Scientist: The target is UDP-N-acetylmuramoyl-tripeptide--D-alanyl-D-alanine ligase from an unclassified Candidatus Bipolaricaulota, possibly just one domain of it: MRRRAVLLGDMLDLGPREGELHREAVSLMVRMGVDVLYAYGPRTSRAWNAVWKGEGMASEELDPLLERIREDLRGAPALLLVKGSRGMALERAVEALRE

The starting antibody Fv, numbered sequentially along each chain, is: VH: DVQLQESGPSLVKPSQTLSLTCSVTGDSVRSRYWSWIRKFPGNRLEYMGFVRYRDYTFYNPSLKSRISITRDTSKNQYYLDLNSVTTEDTATYYCANRAGRYWGQGTLVTVSA VL: DIVLTQSPATLSVTPGNSVSLSCRASQSIGDNNHWYQQKSHESPRLLIKYASKSISGIPSRFSGSGSGTDFTLSINSVETEDFGMYFCQQLVQTLRTFGGGTKLEIK

Modelled complex:
């Protein structure tokens, strides 16, 4: 009934396996049955493009993502999980969406 | 029932500043994204830029040195200023919300000596 | 900039027939594609959002499909009020760009 959405930002400082680890994170979203996945940042976007086949969007630009999230989740109950490294400043995204 | 309406001059001389106002009713310019788009003769549409909450702006790089988009939340209006116009700036100018659901009627601005 | 190429430039159709309008992006935009209609002396009117999602108040004869680089607007059983210009738009970047348009005219 309630849509489950995830905004996933880059995980920084992961070393040489960062590509694999980002793909694994996106694959986990598939297995968990996430309904909508938003990817922010170059690393997560590459993984999103390689693995994700469902609804959502990938971007290195935050504004198009915020616009898409507001549109996709408008008018219906949804849970949005926001995850990423502190360097991605995702707190500002959460604050913008609450307004 | 959100409504947008453009106002401003219909004729501007080359090298002057084109200034337009968009008046918004039914929603607040304090929130969301508010855009300017223009349509040239020959039906080419060009996205010019937006202003959004907290006065953040984005400008089309092709216009960056000449364009300014601002808002006045007390009047519920936002504005376009385009400096140093040439005849190539002759177009119908629209204000619109960025999602594209609500558009003004458009105003033809001719740049001519 | 992402370039959107619309084809054909002009499409002549007899009312009652169905048509498809094409939009091709120079690089993948996912499903980040809108379609607009603009009749003479009117403002653009949003018909389809995000490639295939319907808009309240738009007749069901309008539908959209596609993803990646190739997008289609379909009009099932064209009516006389449908003649005018049709534009596609990409929304994957902060700078939005439009296609050059397709003119739908009476045959």
């Amino acid at each position: 009934m309630r849509r489950r959405a995830v905004l996933l930002g880059d995980m920084l400082d992961l070393g040489p396996r960062e590509g694999e680890l980002h793909r694994e994170a996106v694959s986990l979203m598939v297995r968990m049955g996430v309904d909508v996945l938003y990817a922010y940042g170059p690393r997560t976007s590459r993984a999103w493009n390689a693995v994700w086949k469902g609804e959502g969007m990938a971007s290195e630009e935050l504004d198009p993502l915020l616009e898409r999230i507001r549109e996709d989740l408008r008018g219906a109950p949804a849970l949005l999980l926001v995850k990423g490294s502190r360097g991605m400043a995702l707190e500002r995204a959460v604050e913008a969406l609450r307004e | 029932d959100v409504q947008l309406q453009e106002s401003g001059p219909s004729l501007v001389k080359p090298s002057q500043t084109l200034s337009l106002t968009c008046s918004v009713t039914g929603d607040s310019v304090r929130s969301r994204y508010w855009s300017w788009i223009r349509k040239f003769p020959g039906n080419r549409l060009e996205y010019m830029g937006f202003v959004r909450y907290r006065d953040y702006t984005f400008y089309n790089p092709s216009l960056k040195s000449r364009i300014s988009i601002t808002r006045d939340t007390s009047k519920n209006q936002y504005y376009l200023d385009l400096n140093s116009v040439t005849t190539e700036d002759t177009a119908t100018y629209y204000c619109a919300n960025r999602a594209g659901r609500y558009w003004g009627q458009g105003t033809l601005v001719t740049v001519s000596a | 900039d992402i370039v959107l190429t619309q084809s054909p430039a002009t499409l002549s159709v007899t009312p009652g027939n169905s048509v498809s309008l094409s939009c091709r992006a120079s690089q993948s935009i996912g499903d980040n594609n809108h379609w607009y209609q603009q009749k003479s002396h009117e403002s653009p009117r949003l018909l389809i959002k995000y490639a295939s999602k319907s808009i309240s108040g738009i007749p069901s004869r309008f539908s959209g499909s596609g993803s990646g680089t190739d997008f289609t607007l379909s009009i099932n059983s064209v009516e006389t009020e449908d003649f005018g210009m049709y534009f596609c738009q990409q929304l994957v970047q902060t700078l939005r760009t439009f296609g050059g348009g397709t003119k739908l005219e009476i045959k």

Colleague: All the structures and binding effects here are computed predictions, not measurements.

Scientist: Take VH Phe50Arg/VL Asp31Tyr/VL Tyr50Glu/VL Lys53Arg. Phe50 grazes the target's Asp63, Asp31 pairs with its Arg68, Tyr50 lies against Arg68 and Glu71, and Lys53 pairs with Asp72 near Arg68. Is the predicted tag better, worse or tie?

Colleague: Much worse, with no reliable docking. Removing Asp31's charge and putting an acid beside Glu71 could both hurt, but the substitutions can't be separated.

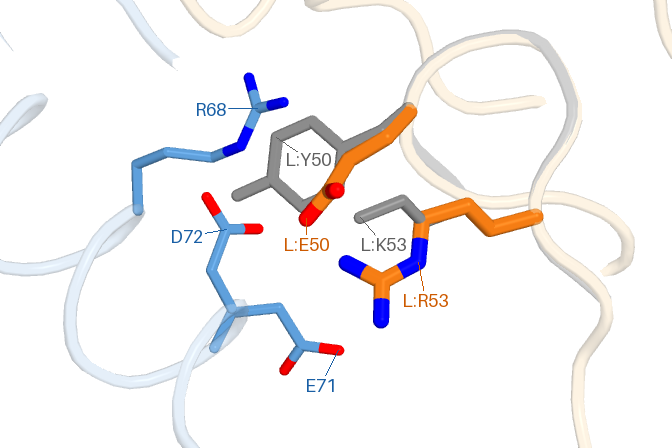
VL Tyr50Glu/Lys53Arg overlaid on the starting pose near Arg68, Glu71 and Asp72, with old side chains gray, new ones orange and target residues blue. Dashes in these pictures mark polar contacts in a single prediction; some don't hold up in repeat predictions, and the text doesn't count them.

Scientist: Is predicted binding enhanced by VL Tyr50Trp alone, at that CDR-L2 contact with Arg68 and Glu71?

Colleague: No, diminished. Tryptophan covers the same residues, but VL Lys53 loses its salt bridge to Asp72. The larger ring may displace its neighbor.

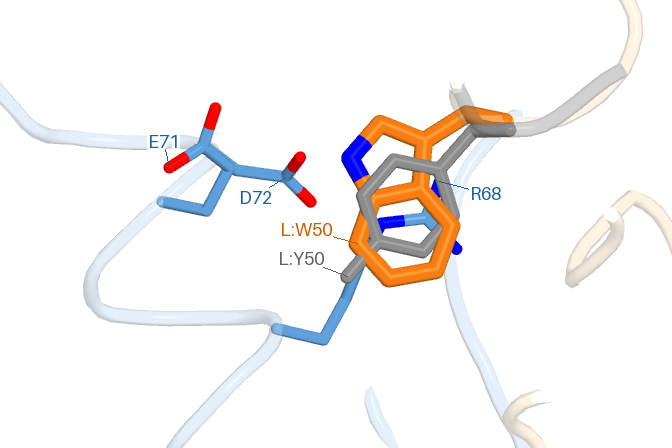
VL Tyr50Trp with the target's Arg68, Glu71 and Asp72.

Scientist: VH Arg52, in CDR-H2, forms a salt bridge with the target's Asp63. Is VH Arg52Asn expected to bind worse?

Colleague: Yes, far worse, and no credible pose emerges. Short, neutral asparagine probably can't replace arginine's reach and charge.

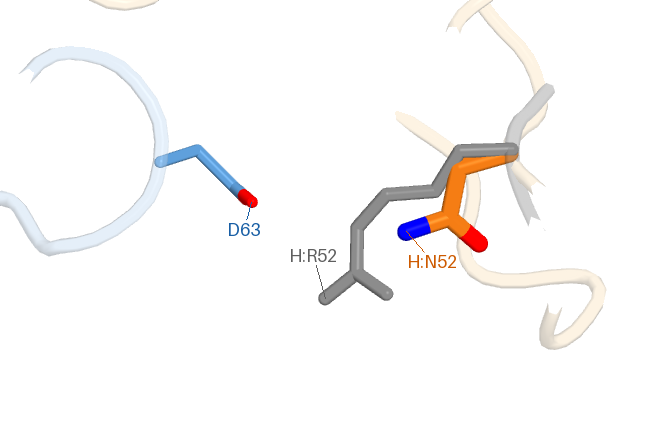
VH Arg52Asn overlaid on the starting pose beside the target's Asp63.

Scientist: VL Val92, in CDR-L3, only brushes the target's Met57, Ser59 and Pro64. Predicted gain, loss or no change from VL Val92Leu?

Colleague: A large loss, again without a dependable pose. Such light contacts don't explain it.

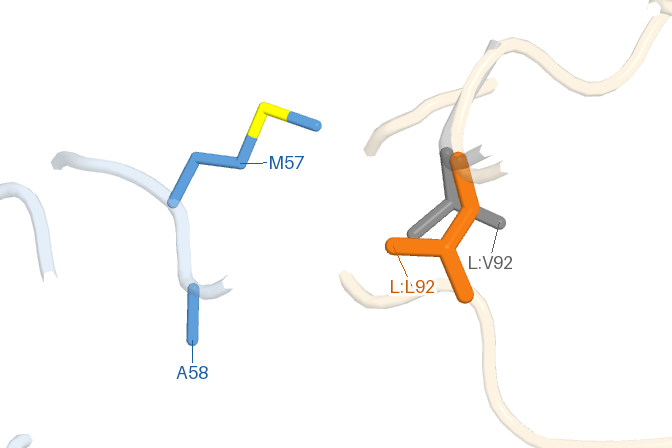
VL Val92Leu overlaid on the starting pose near the target's Met57 and Ala58.

Scientist: VH Tyr33, in CDR-H1, hydrogen-bonds to the target's Asp63 and rests against it and Glu67. How do the predictions tag VH Tyr33Lys?

Colleague: Better, making it the running best. Lys33 pairs with Glu67, and VL Lys53 picks up Glu55, although VH Arg52 and Arg54 lose their salt bridges to Asp63 and Glu99. A positive charge plausibly suits this acidic helix, but the wider rearrangement may matter too.

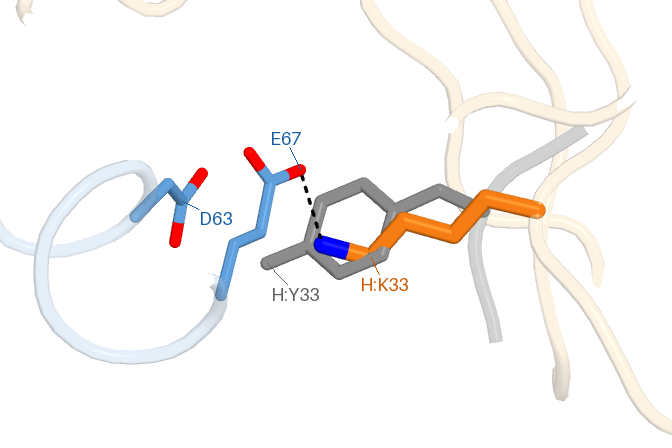
VH Tyr33Lys with the target's Asp63 and Glu67.

Scientist: VH Arg98, in CDR-H3, also pairs with Glu67. Does VH Arg98Asn enhance modelled binding?

Colleague: No, it diminishes it. Asparagine keeps a hydrogen bond to Glu67, but in this setting that apparently doesn't make up for the lost charge.

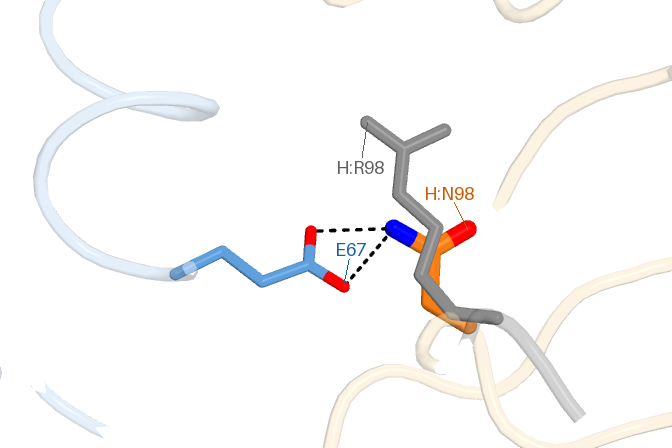
VH Arg98Asn with the target's Glu67.

Scientist: Consider VH Lys33Val/VH Arg98Asn/VL Val92Leu/VL Gln93Lys. Lys33 and Arg98 both pair with Glu67, Val92 now has a backbone hydrogen bond to the target's Ser59, and Gln93 skims Glu61 and Pro64. Is this mutant predicted to bind worse?

Colleague: No, better, and it becomes the running best. Asn98 hydrogen-bonds to Glu67 and packs against it, while Val33, Leu92 and Lys93 make only glancing contacts. VH Arg52 regains Asp63, and VH Phe50 settles against it too. That recovery may help, but no single substitution can take the credit. Asn98 and Leu92 each hurt when tried alone, so their effects seem to depend on their surroundings.

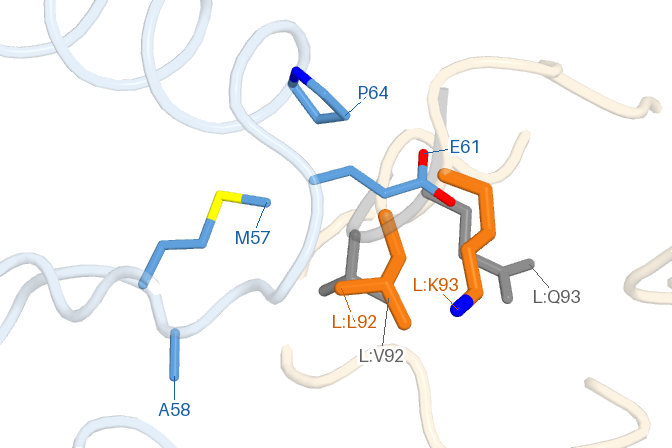
VL Val92Leu/Gln93Lys with the target's Met57, Ala58, Glu61 and Pro64.

Scientist: In CDR-L1, Asp31 pairs with the target's Arg68, while Asn32 hydrogen-bonds to it and leans on Met57. Computed gain, loss or no change from VL Asp31Tyr/Asn32Glu?

Colleague: A large loss. Glu32 keeps Met57 and forms its own salt bridge to Arg68, but Tyr31 finds no lasting contact. The acid's exact placement may matter, though either substitution could be responsible.

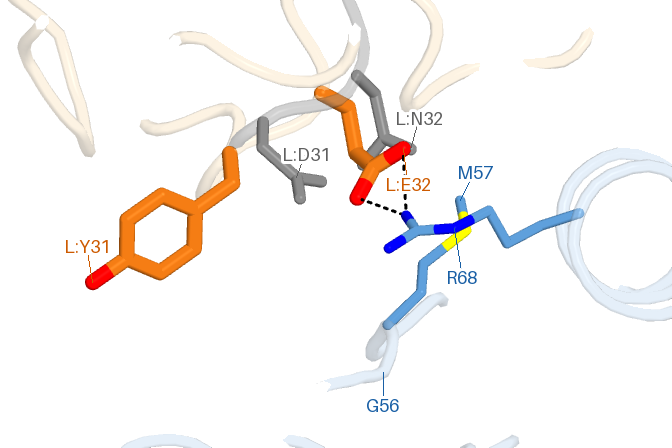
VL Asp31Tyr/Asn32Glu with the target's Gly56, Met57 and Arg68.

Scientist: VL Ser52, in CDR-L2, has no persistent target contact. What is the predicted tag for VL Ser52Thr?

Colleague: Tie, so the running best stays. Threonine doesn't engage the target either, so its extra methyl probably goes unnoticed.

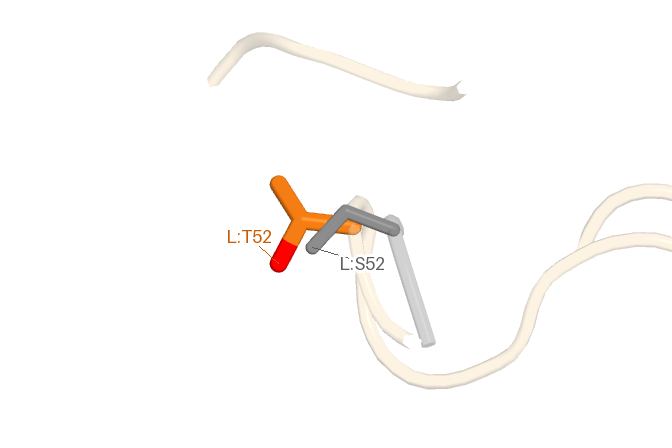
VL Ser52Thr, with no target residue close enough to draw.

Scientist: VL Ile55, in the same loop, also stays clear of the target. Is computed binding enhanced by VL Ile55Val?

Colleague: No, essentially unaltered, and it isn't kept. Valine likewise sits off the interface, where a small trim seems harmless.

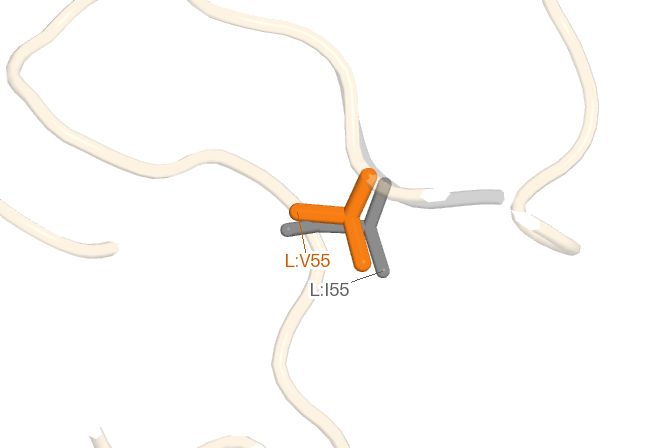
VL Ile55Val, with no target residue within drawing range.

Scientist: Now VH Arg54Asn/VL Asn32Arg/VL Leu91His/VL Leu92Ser. Arg54 currently pairs with the target's Glu95, Asn32 holds Met57 and Arg68, and both leucines lightly touch Met57 and Pro64. Is it expected to bind worse?

Colleague: Yes, worse. His91 gains a hydrogen bond to Glu67, but Asn54 lets go of Glu95, Arg32 crowds Arg68 with like charge, and Ser92 makes little contact. VH Ala99 also loses Glu67 and Glu71. The poorer charge matching is a likely contributor.

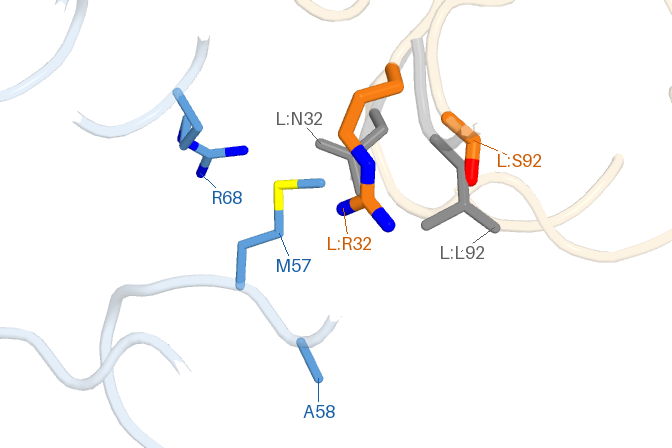
VL Asn32Arg/Leu92Ser with the target's Met57, Ala58 and Arg68.

Scientist: VL Gly30, in CDR-L1, makes no stable contact. Predicted gain, loss or no change from VL Gly30Asn?

Colleague: No real change, so the running best stands. Asparagine just reaches the target's Trp48 and Asn49, presumably too lightly to matter.

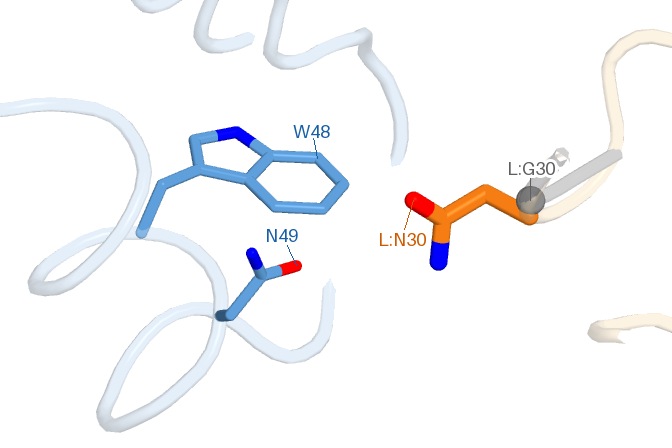
VL Gly30Asn with the target's Trp48 and Asn49.

Scientist: And VL Gly30Asn/Leu91Val, which also shortens the CDR-L3 leucine grazing Met57 and Pro64? Better, worse or tie in the predictions?

Colleague: Better, and both are carried forward. Val91 still only grazes those residues, but VH Tyr53 now packs against Glu95 and VH Ala99 against Glu67. Since Asn30 alone tied, valine appears to make the difference, at least alongside it, perhaps by letting the heavy-chain loops settle closer.

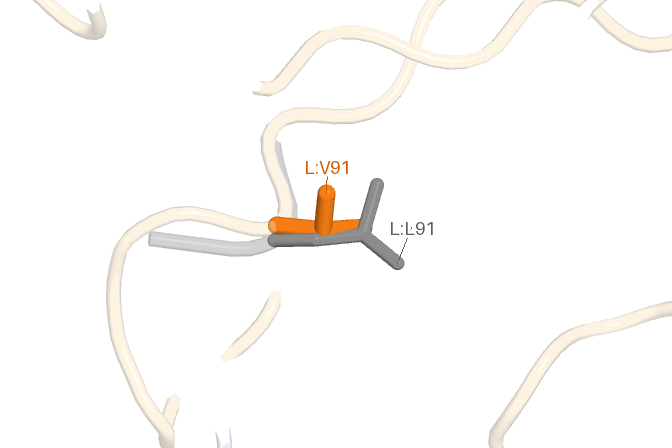
VL Leu91Val, with no target residue near enough to show.

Scientist: VH Arg54 pairs with the target's Glu95, and VH Asn98 hydrogen-bonds to Glu67. Does VH Arg54Lys/Asn98Phe enhance predicted binding?

Colleague: No, it's about the same, and neither is kept. Lysine preserves the Glu95 bridge. Phenylalanine lies against Asp63 and Glu67, while VH Ala99's backbone hydrogen bond and VL Arg96's salt bridge to Glu67 disappear. Added packing may offset the lost polar contacts.

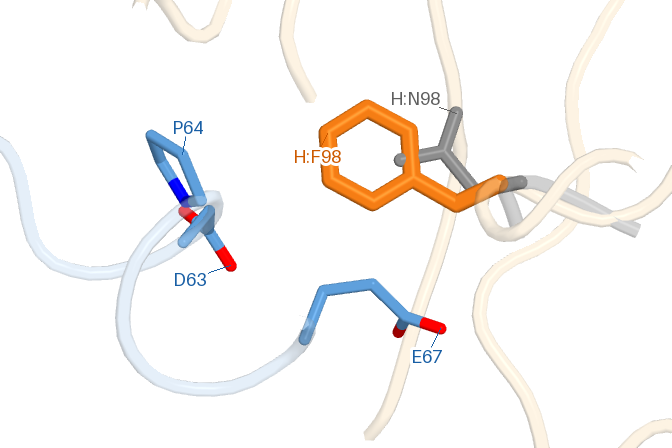
VH Asn98Phe with the target's Asp63, Pro64 and Glu67.

Scientist: Take VH Ser31His/VH Asn98Glu/VL Asn32Asp/VL Lys93Asp. Ser31 brushes the target's Glu99, Asn98 bonds to Glu67, Asn32 holds Met57 and Arg68, and Lys93 skims Glu61 and Pro64. Is binding predicted to be worse?

Colleague: Yes, far worse, with no trustworthy pose. New acids facing Glu67 and Glu61 would probably be repelled, though no substitution is isolated here.

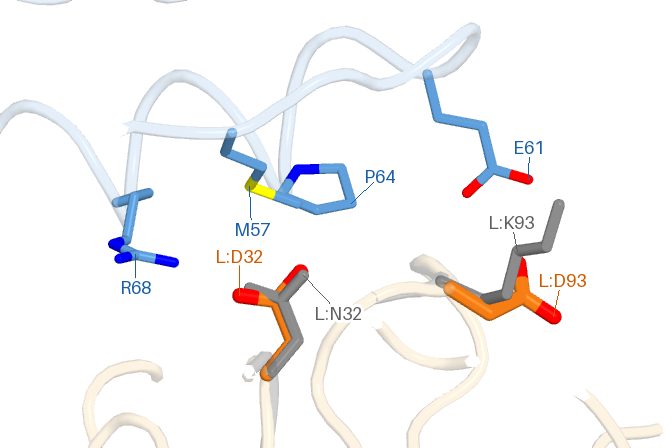
VL Asn32Asp/Lys93Asp overlaid on the running best's pose near the target's Met57, Glu61, Pro64 and Arg68.

Scientist: Which design is best overall?

Colleague: The one carrying VH Tyr33Val/Arg98Asn and VL Gly30Asn/Leu91Val/Val92Leu/Gln93Lys. It is predicted to bind far better than the start, with a confidently modelled interface: VH: DVQLQESGPSLVKPSQTLSLTCSVTGDSVRSRVWSWIRKFPGNRLEYMGFVRYRDYTFYNPSLKSRISITRDTSKNQYYLDLNSVTTEDTATYYCANNAGRYWGQGTLVTVSA VL: DIVLTQSPATLSVTPGNSVSLSCRASQSINDNNHWYQQKSHESPRLLIKYASKSISGIPSRFSGSGSGTDFTLSINSVETEDFGMYFCQQVLKTLRTFGGGTKLEIK

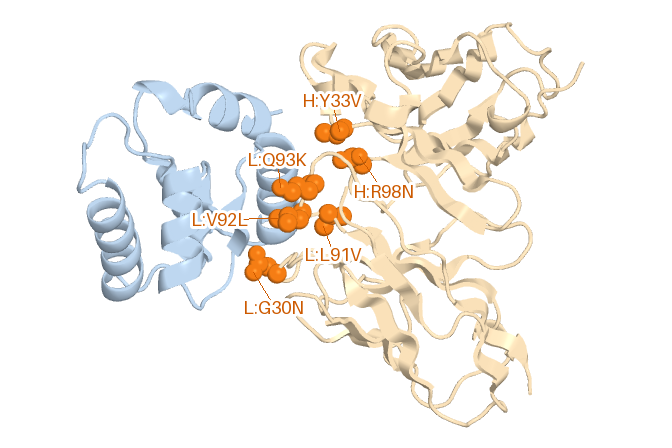
The final complex, with the target pale blue, the binder pale orange and side chains that differ from the start as orange spheres.

Scientist: What does this target want from a binder?

Colleague: The predictions favor positive side chains facing its acidic surface: VH Arg52 at Asp63, arginine or lysine at VH 54 for Glu95, VL Arg96 at Glu67, VH Arg101 and VL Lys49 at Glu71, and VL Lys53 at Glu55 and Asp72. Several of these were never varied alone, so their roles are inferred from contacts.

The target's Arg68 is the exception, met by acidic VL Asp31, neutral polar VL Asn32 and the ring of VL Tyr50. VH Phe50 and Tyr53 add aromatic packing, and VL Thr94 hydrogen-bonds to Glu61. VH Asn98 and the backbone of VH Ala99 hydrogen-bond to Glu67, though Asn98 is favored only in combination, as is VL Leu92. The smaller valine is preferred at VL 91.

The predictions discourage replacing VH Arg52 with a short neutral residue or enlarging VL Tyr50 to tryptophan. Less certainly, since the evidence comes from combined substitutions, they argue against changing VL Asp31 or Asn32, and against placing acids opposite Glu61, Glu67 or Glu71.